# A minibinder against a betaproteobacterial pseudouridine synthase

Target, a pseudouridine synthase from Betaproteobacteria, possibly a single domain: MAEPIRLSKLMSERGLCSRRKADVLRGLAPAGRLDIDSQGLLVFTQDGRIAKHLIGADSEIEKEYLVRVAGSLDERNLARLNHGLTLDGAKLKPAKVSWQNQDQLRFILKEGKKRQIRRMCEMVGLKVLGLKRVRIGKVMLGDLPEGQWRYLREDERF

Starting binder, 63 residues: EEALIEAWDDELYERLSESFRELARKGGKKLTFLMNFSMTDVEKFERNIDRIFRSLEEELERQ

A model of the two together, with the target as the first chain:
């Protein structure tokens, strides 16, 4: 896919769904967005209470990311990632940022300004090579393979 | 900003919201699912679309 296309247009033009099936899909809303060039956990729901909990204006839900980086990060700059950075003229909420392994950082955020993690990393001299959301609230991406989906289990709550 | 994700969000939200209200009026079960998304996963999503539609159609027909 060299050129951008809308998913709804793609589905319709390829005959992947009838008109009735396309109307049924209108009841499923993504509960949150992934930034361009991000990957991982995306939630679709027909439940307005879940949508409000995940993306409502007062939402305090944690989102967890694994971020593959290039560059050096000393203790001072790691502390800055956790607290004290400013984006768009406002202090960021405290974050939880730690090394997951030798080239991945783990970010836990309660906010999601446009390209926030990428801009934070840039401020401390890191280049983001990959960014994957692995958790929203108490629900984990787990071992769900890339490109696959599953229903939310009855015992799962965000 | 030519990414598929951007186009996905705007139109999909509007279309999904209408069907969501229709499903709620029928009193059916409200579905929630998770996806491990990436750009290559759009093609896998297309291949799995029948499973999603089948689940939704079965839910609607149980009304």
């Amino acid at each position: 896919m060299a050129e951008p296309i809308r998913l709804s247009k793609l589905m319709s033009e390829r005959g992947l769904c009838s008109r009735r099936k396309a109307d049924v899909l209108r009841g499923l809303a993504p509960a949150g967005r992934l930034d361009i060039d991000s990957q991982g956990l995306l939630v679709f729901t027909q439940d307005g209470r879940i949508a409000k909990h995940l993306i409502g204006a007062d939402s305090e839900i944690e989102k967890e990311y694994l971020v593959r980086v290039a560059g050096s990060l000393d203790e001072r700059n790691l502390a800055r990632l956790n607290h004290g950075l400013t984006l768009d003229g406002a202090k960021l909420k405290p974050a939880k940022v730690s090394w997951q392994n030798q080239d991945q950082l783990r970010f836990i955020l309660k906010e999601g300004k446009k390209r926030q993690i990428r801009r934070m990393c840039e401020m401390v001299g890191l280049k983001v090579l990959g960014l994957k959301r692995v958790r929203i609230g108490k629900v984990m991406l787990g071992d769900l393979p890339e490109g696959q989906w599953r229903y939310l289990r009855e015992d799962e709550r965000f | 900003e030519e990414a598929l994700i951007e186009a996905w969000d705007d139109e999909l939200y509007e279309r999904l919201s209408e069907s969501f209200r229709e499903l709620a009026r029928k009193g059916g079960k409200k579905l929630t699912f998770l996806m491990n998304f990436s750009m290559t996963d759009v093609e896998k999503f297309e291949r799995n679309i029948d499973r999603i539609f089948r689940s939704l159609e079965e839910e609607l027909e149980r009304q």

The site centered on target strands Leu41–Thr45 and Gly147–Tyr151. The binder's strand, Thr32–Asn36, formed backbone hydrogen bonds with both, while its two helices covered nearby hydrophobic target residues, including Leu7, Leu28, Phe44 and Trp149. Every structure and binding outcome here came from computation rather than experiment.

## Asp9→Glu/Met39→Phe

Binder Asp9, in the first helix, formed a salt bridge with target Arg33, while loop residue Met39 had no stable contact. When Asp9→Glu/Met39→Phe was modeled, the complex was stabilized, and both substitutions were kept. Glu9 retained the bridge. In a shifted pose, Phe39 lay against target Leu34 and made backbone hydrogen bonds with Asp37 and Ser38. Anchoring the loop probably helped, although neither substitution was tested alone.

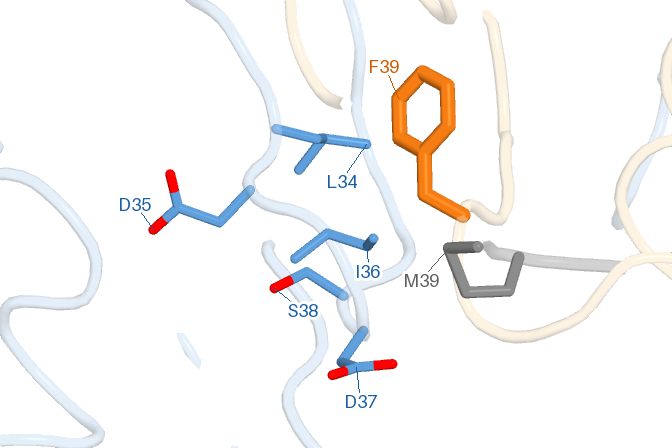
Met39→Phe beside target Leu34–Ser38, with the old side chain gray, the new one orange and target residues blue. Only one of the repeated predictions is pictured each time, with dashes for its possible hydrogen bonds; the text goes by what most predictions agree on, which may be fewer bonds.

## Phe33→Ile

On the binder's strand, Phe33 touched target Trp149 and Tyr151 and paired with the backbone of Phe44. Phe33→Ile left the predicted hold tighter than in the best design so far and was carried forward. Ile33 preserved those contacts and also packed against Phe44. Its β-branched side chain may have suited the strand and fitted more easily among the target's rings.

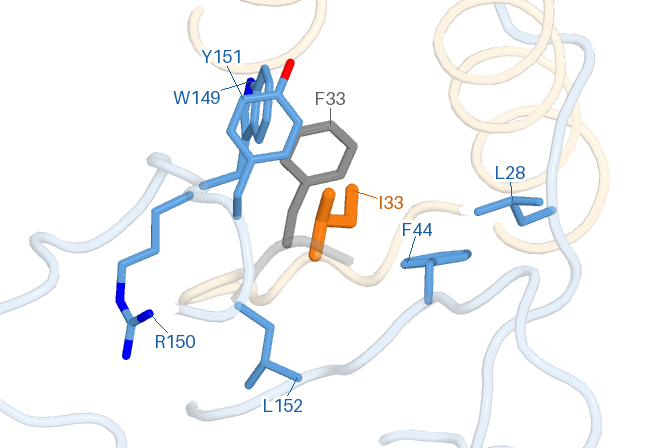
Phe33→Ile with target Leu28, Phe44, Trp149 and Tyr151.

## Glu59→Asp

Glu59, in the binder's second helix, rested on target Trp149 and Tyr151 and hydrogen-bonded to the latter. The Glu59→Asp variant lost predicted affinity and was dropped. Asp59 made the same contacts, but the pose moved and binder Glu9 approached the similarly charged target Asp35. The shorter side chain may have reached Tyr151 at a cost elsewhere.

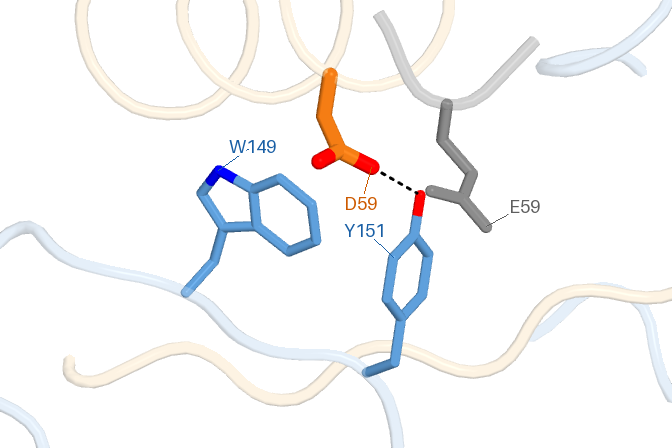
Glu59→Asp with target Trp149 and Tyr151.

## Phe20→His

Binder Phe20, in the first helix, packed against target Leu28, Phe44 and Trp149. Following Phe20→His, the target was expected to be bound less well than by the best design so far, so Phe20 stayed. His20 touched only target Ala29, suggesting that a smaller, more polar ring was a poor match for the hydrophobic patch.

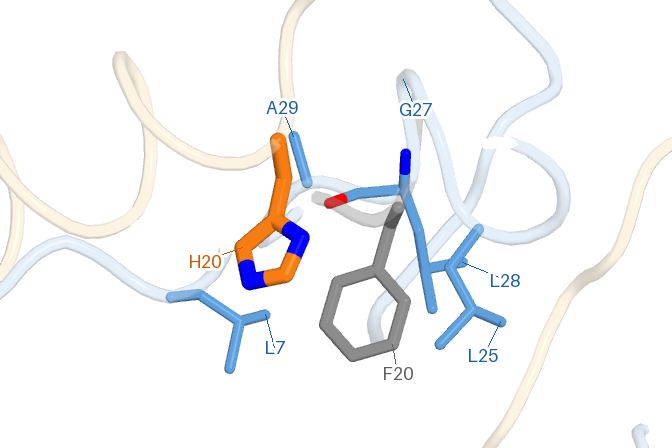
Phe20→His near target Leu28 and Ala29, with the old binder overlaid on the new pose.

## Arg21→Gly

Arg21, in the binder's first helix, leaned on target Leu28. The computed effect of Arg21→Gly on affinity was beneficial, and the substitution was retained. Gly21 only grazed target Gly27 and Leu28, but binder Trp8, Ile33 and Asn48 gained contacts with target Leu7, Leu28 and Glu146, respectively. Glycine usually destabilizes helices, but removing bulk here may have let the binder settle closer.

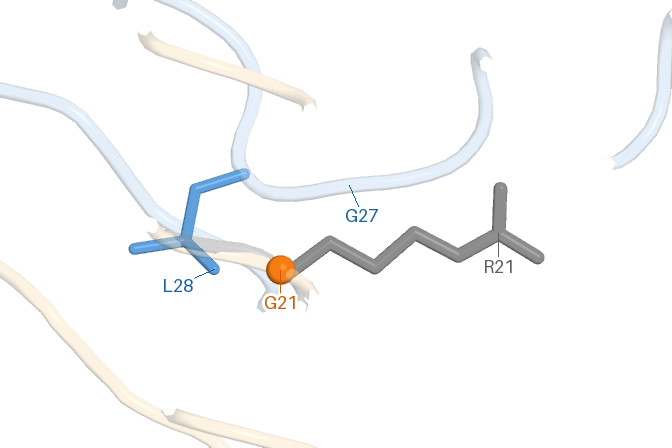
Arg21→Gly near target Gly27 and Leu28, with the old binder overlaid on the new pose.

## Ser17→Tyr

Binder Ser17, in the first helix, hydrogen-bonded to the backbone of target Leu28 through both its backbone and its hydroxyl. Ser17→Tyr yielded a binder predicted to grip less firmly than the best design so far, and it was discarded. Tyr17 touched target Leu25, Leu28, Ala29, Pro30 and Phe44 but lacked the hydrogen bonds. Broader packing apparently did not compensate.

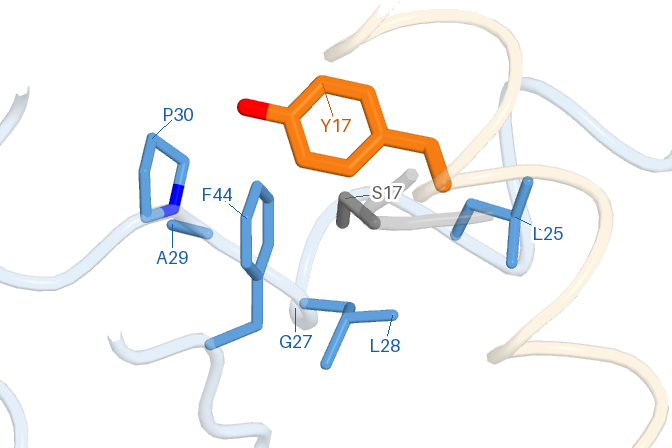
Ser17→Tyr with target Leu25, Gly27–Pro30 and Phe44.

## Leu12→Met/Ile52→Asn

Binder Leu12, in the first helix, brushed target Met11, while Ile52, in the second, covered target Gly147 and Trp149. When Leu12→Met/Ile52→Asn was modeled, the complex was greatly destabilized, and neither substitution was kept. Met12 reached target Leu16, and Asn52 hydrogen-bonded to the Gly147 backbone but left Trp149. Losing nonpolar cover over that ring was a plausible cause.

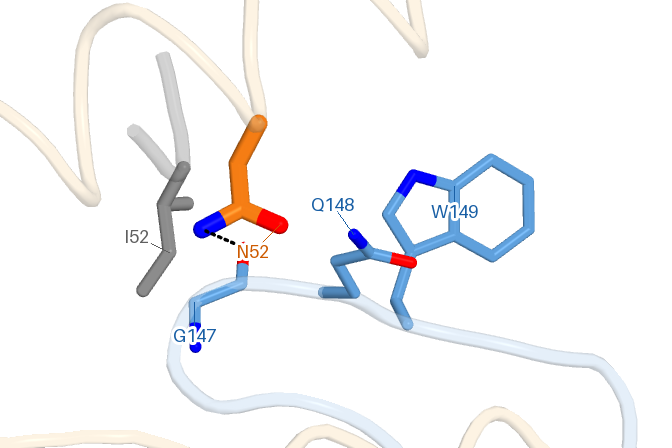
Ile52→Asn with target Gly147–Trp149.

## Leu12→Gln/Ile52→Val

The same binder residues changed again, Leu12 near target Met11 and Ile52 on target Gly147 and Trp149. Leu12→Gln/Ile52→Val left the predicted hold much looser and was set aside. The pose shifted, Gln12 found no lasting partner, and Val52 kept only Trp149. Both designs were consistent with a need for isoleucine's nonpolar bulk, but both also removed Leu12, so the cause remained ambiguous.

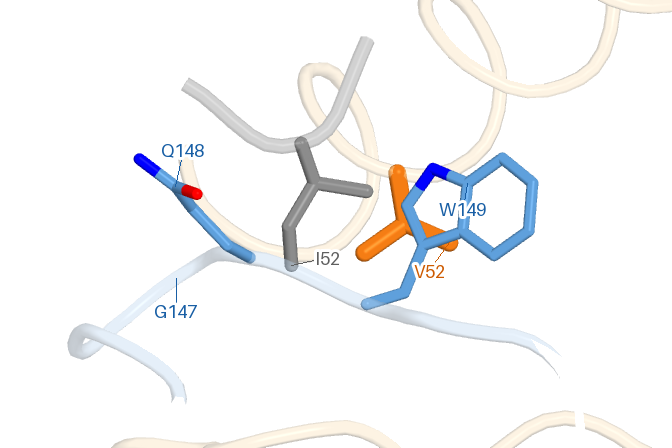
Ile52→Val with target Gly147–Trp149.

## Glu11→Ala/Met35→Ala

Binder Glu11, in the first helix, had no persistent contact, whereas strand residue Met35 sat among target Leu42, Phe44 and Trp149. The Glu11→Ala/Met35→Ala variant lost a great deal of predicted affinity and was dropped. Ala11 skimmed target Ser8. Ala35 kept the backbone pairing with Leu42 but packed only against Phe44, probably leaving a hydrophobic space underfilled.

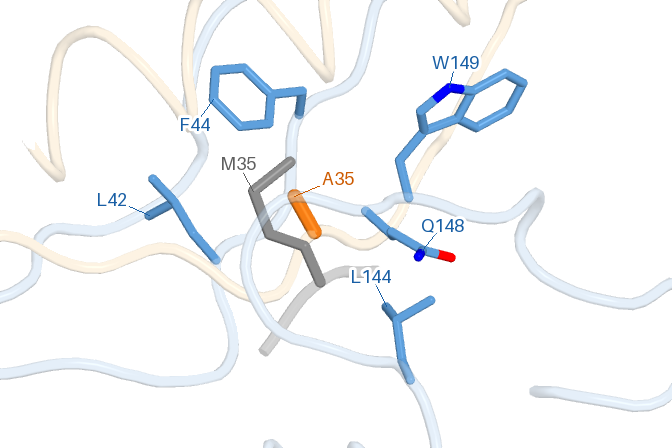
Met35→Ala with target Leu42, Phe44 and Trp149.

## Lys30→Pro/Ser38→Ala

In the loops flanking the binder's strand, Lys30 contacted target Gln46, and Ser38 lightly touched target Ser38, Gln39 and Glu146. Following Lys30→Pro/Ser38→Ala, the target was expected to be bound better than by the best design so far, and both substitutions were adopted. Pro30 scarcely reached Gln46, while Ala38 packed against Glu146, which also gained a salt bridge from binder Lys44. A stiffer loop or the contacts around Glu146 could have been responsible.

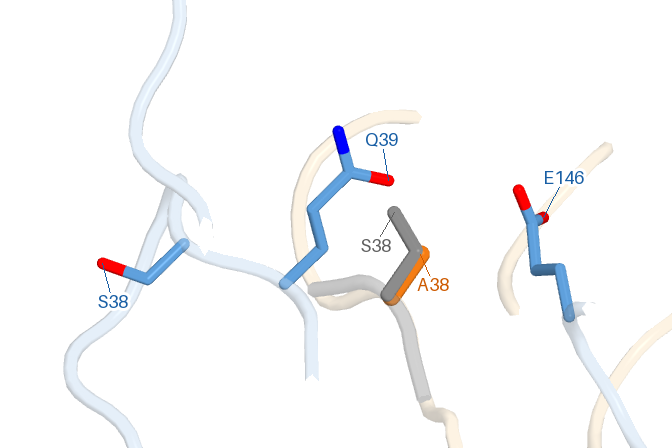
Binder Ser38→Ala with target Ser38, Gln39 and Glu146.

## Phe45→Leu/Glu59→Arg

In the binder's second helix, Phe45 touched target Leu7, and Glu59 engaged target Trp149 and Tyr151. The computed effect of Phe45→Leu/Glu59→Arg on affinity was strongly detrimental, and the pair was discarded. Leu45 made no regular contact, and Arg59 kept Trp149 but lost both packing and hydrogen bonding with Tyr151. Either change could have contributed.

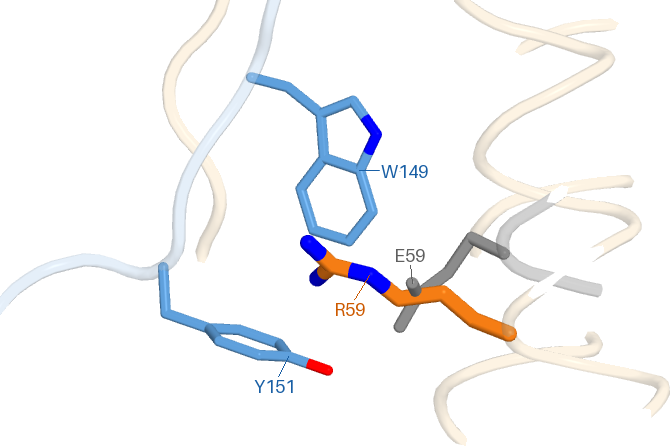
Glu59→Arg with target Trp149 and Tyr151.

## Ala24→Gly/Leu34→Val

Binder Ala24, in the first helix, grazed target Leu28 and Gln46, while strand residue Leu34 nestled among target Leu41, Val43, Val139 and Arg150. Ala24→Gly/Leu34→Val yielded a binder predicted to grip less firmly, and it was not kept. Gly24 brushed only Gln46. Val34 maintained backbone pairing with Arg150 but lost Val43 and Val139, probably being too short for the pocket. Glycine may also have loosened the helix.

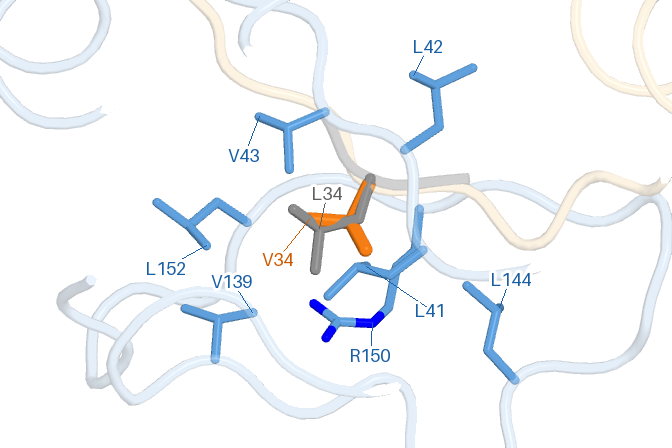
Binder Leu34→Val with target Leu41, Val43, Val139 and Arg150.

## Trp8→Ile/Met35→Ala

Binder Trp8, in the first helix, lay across target Pro4, Leu7 and Ser8, and Met35 reached from the strand to target Leu42, Phe44 and Trp149. When Trp8→Ile/Met35→Ala was modeled, the complex was destabilized, so both original residues stayed. The pose moved, Ile8 made only faint contact with target Ile36, and Ala35 again packed only against Phe44. Lost hydrophobic bulk was the likely reason, though the contacts did not explain why the earlier Ala35 design fell further.

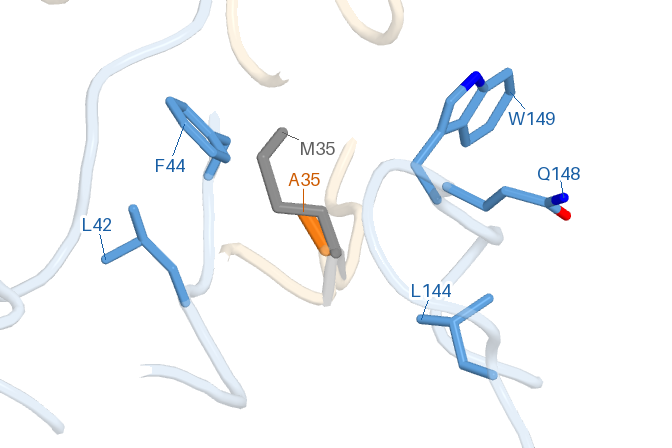
Met35→Ala with target Leu42, Phe44 and Trp149.

## Phe20→Glu/Leu23→Gln

In the binder's first helix, Phe20 touched target Leu28 and Trp149, and Leu23 touched target Trp149 and Tyr151. Phe20→Glu/Leu23→Gln left the predicted hold far looser than in the best design so far and was dropped. In an altered pose, Glu20 skimmed target Gly48 and Lys52, and Gln23 had no stable partner. Polar side chains probably could not substitute on this nonpolar surface.

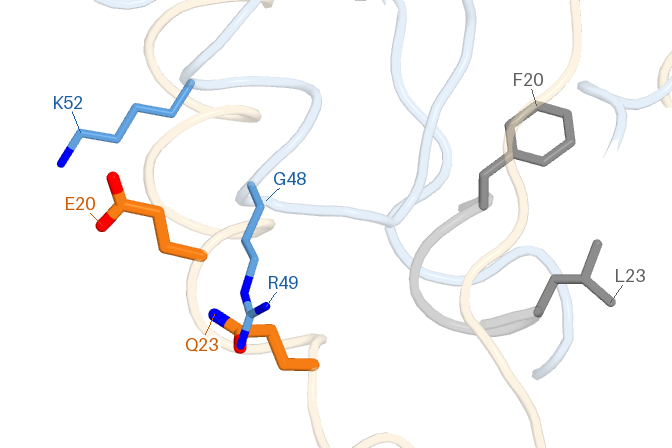
Phe20→Glu/Leu23→Gln with target Gly48, Arg49 and Lys52, the old binder overlaid on the new pose.

## Asn48→Ser/Asp50→Tyr

In the binder's second helix, Asn48 lay against target Glu146 and Gly147, hydrogen-bonding to the former, and Asp50 formed a salt bridge with target Arg14. The Asn48→Ser/Asp50→Tyr variant lost predicted affinity sharply and was set aside. The pose shifted and Ser48 disengaged. Tyr50 touched target Leu7, Met11, Arg14 and Leu16, and its backbone hydrogen-bonded to Arg14. These contacts apparently could not replace the original polar pairings.

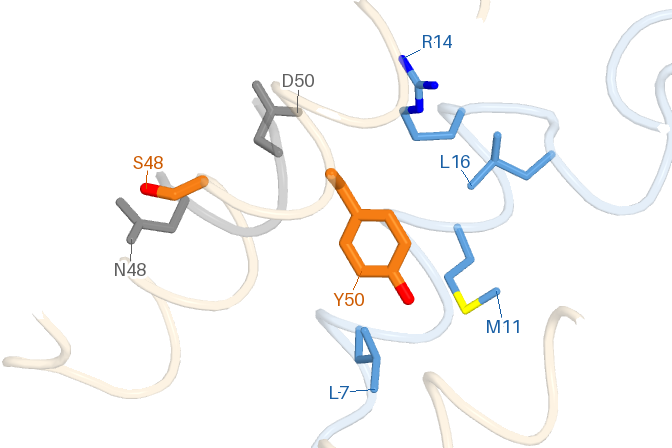
Asn48→Ser/Asp50→Tyr with target Leu7, Met11, Arg14 and Leu16, the old binder overlaid on the new pose.

## Arg15→Tyr/Leu16→Ala

Binder Arg15 and Leu16, in the first helix, contacted target Met11 and Phe44, respectively. Following Arg15→Tyr/Leu16→Ala, the target was expected to be bound much less well, and neither substitution was retained. Both contacts survived, and Tyr15 added packing against target Ser18 and a hydrogen bond to its backbone. Binder Met35 lost target Trp149, but the local contacts did not explain so large a decline.

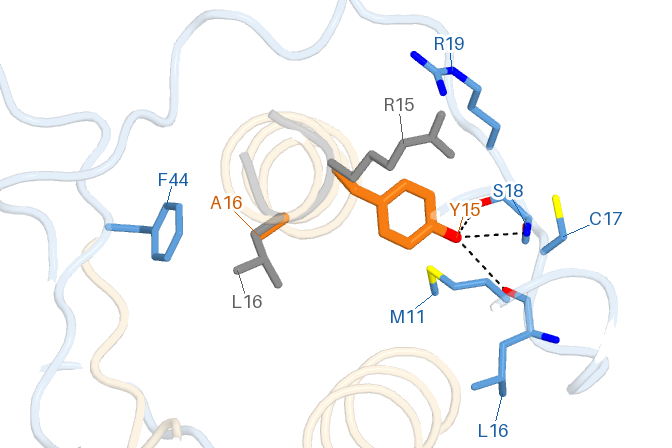
Arg15→Tyr/Leu16→Ala with target Met11, Ser18 and Phe44.

## Phe20→Arg/Ser55→Arg

Binder Phe20 rested on target Leu28 and Trp149, and Ser55, in the second helix, hydrogen-bonded to the same tryptophan. The computed effect of Phe20→Arg/Ser55→Arg on affinity was detrimental, and the pair was dropped. The pose changed, with Arg20 touching target Ala29 and hydrogen-bonding to the backbone of target Pro30, while Arg55 had no lasting contact. Both positions had left Trp149, which probably contributed.

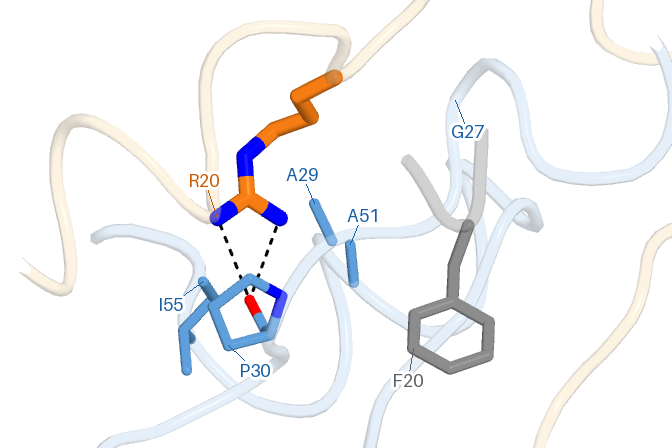
Phe20→Arg near target Ala29 and Pro30, with the old binder overlaid on the new pose.

## The resulting design

The overall best design carried Asp9→Glu/Arg21→Gly/Lys30→Pro/Phe33→Ile/Ser38→Ala/Met39→Phe. It was predicted to bind far better than the starting binder, with a confidently modeled interface.

Its sequence: EEALIEAWEDELYERLSESFGELARKGGKPLTILMNFAFTDVEKFERNIDRIFRSLEEELERQ

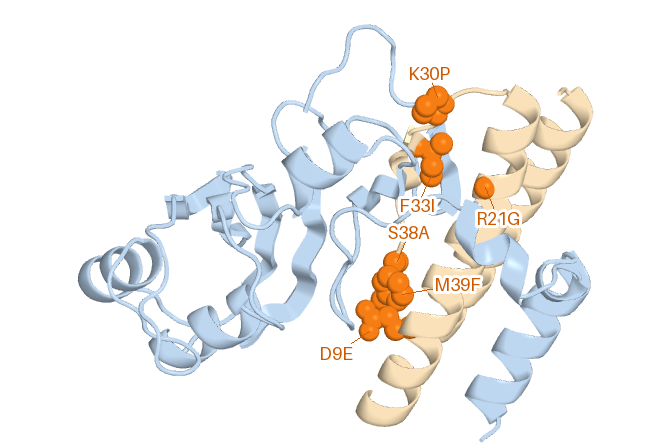
The whole complex, with the target pale blue, the binder pale orange and side chains that differ from the start as orange spheres.

## What this target wants from a binder

The predictions favored a binder strand at positions 32–36 paired with both target strands. Its preferred side chains were isoleucine over phenylalanine at 33 and, judging from paired substitutions, leucine at 34 and methionine at 35 for their hydrophobic reach. Around target Trp149 and Tyr151, the models favored nonpolar binder Phe20, Leu23 and Ile52, edged by hydrogen bonds from Ser55 and Glu59.

Elsewhere on the binder, serine was preferred at 17 and glycine at 21, while Asn48 and Asp50 supplied polar partners for target Glu146 and Arg14. Binder Glu9 and the loop residues Pro30, Ala38 and Phe39 arrived in pairs, so their individual value remained unknown.

The predictions disfavored designs that shortened the packed hydrophobic side chains, put polar residues at 20, 23 or 52, replaced Glu59 with aspartate or arginine, or traded the polar bonds at 17 or 50 for a tyrosine's wider contact.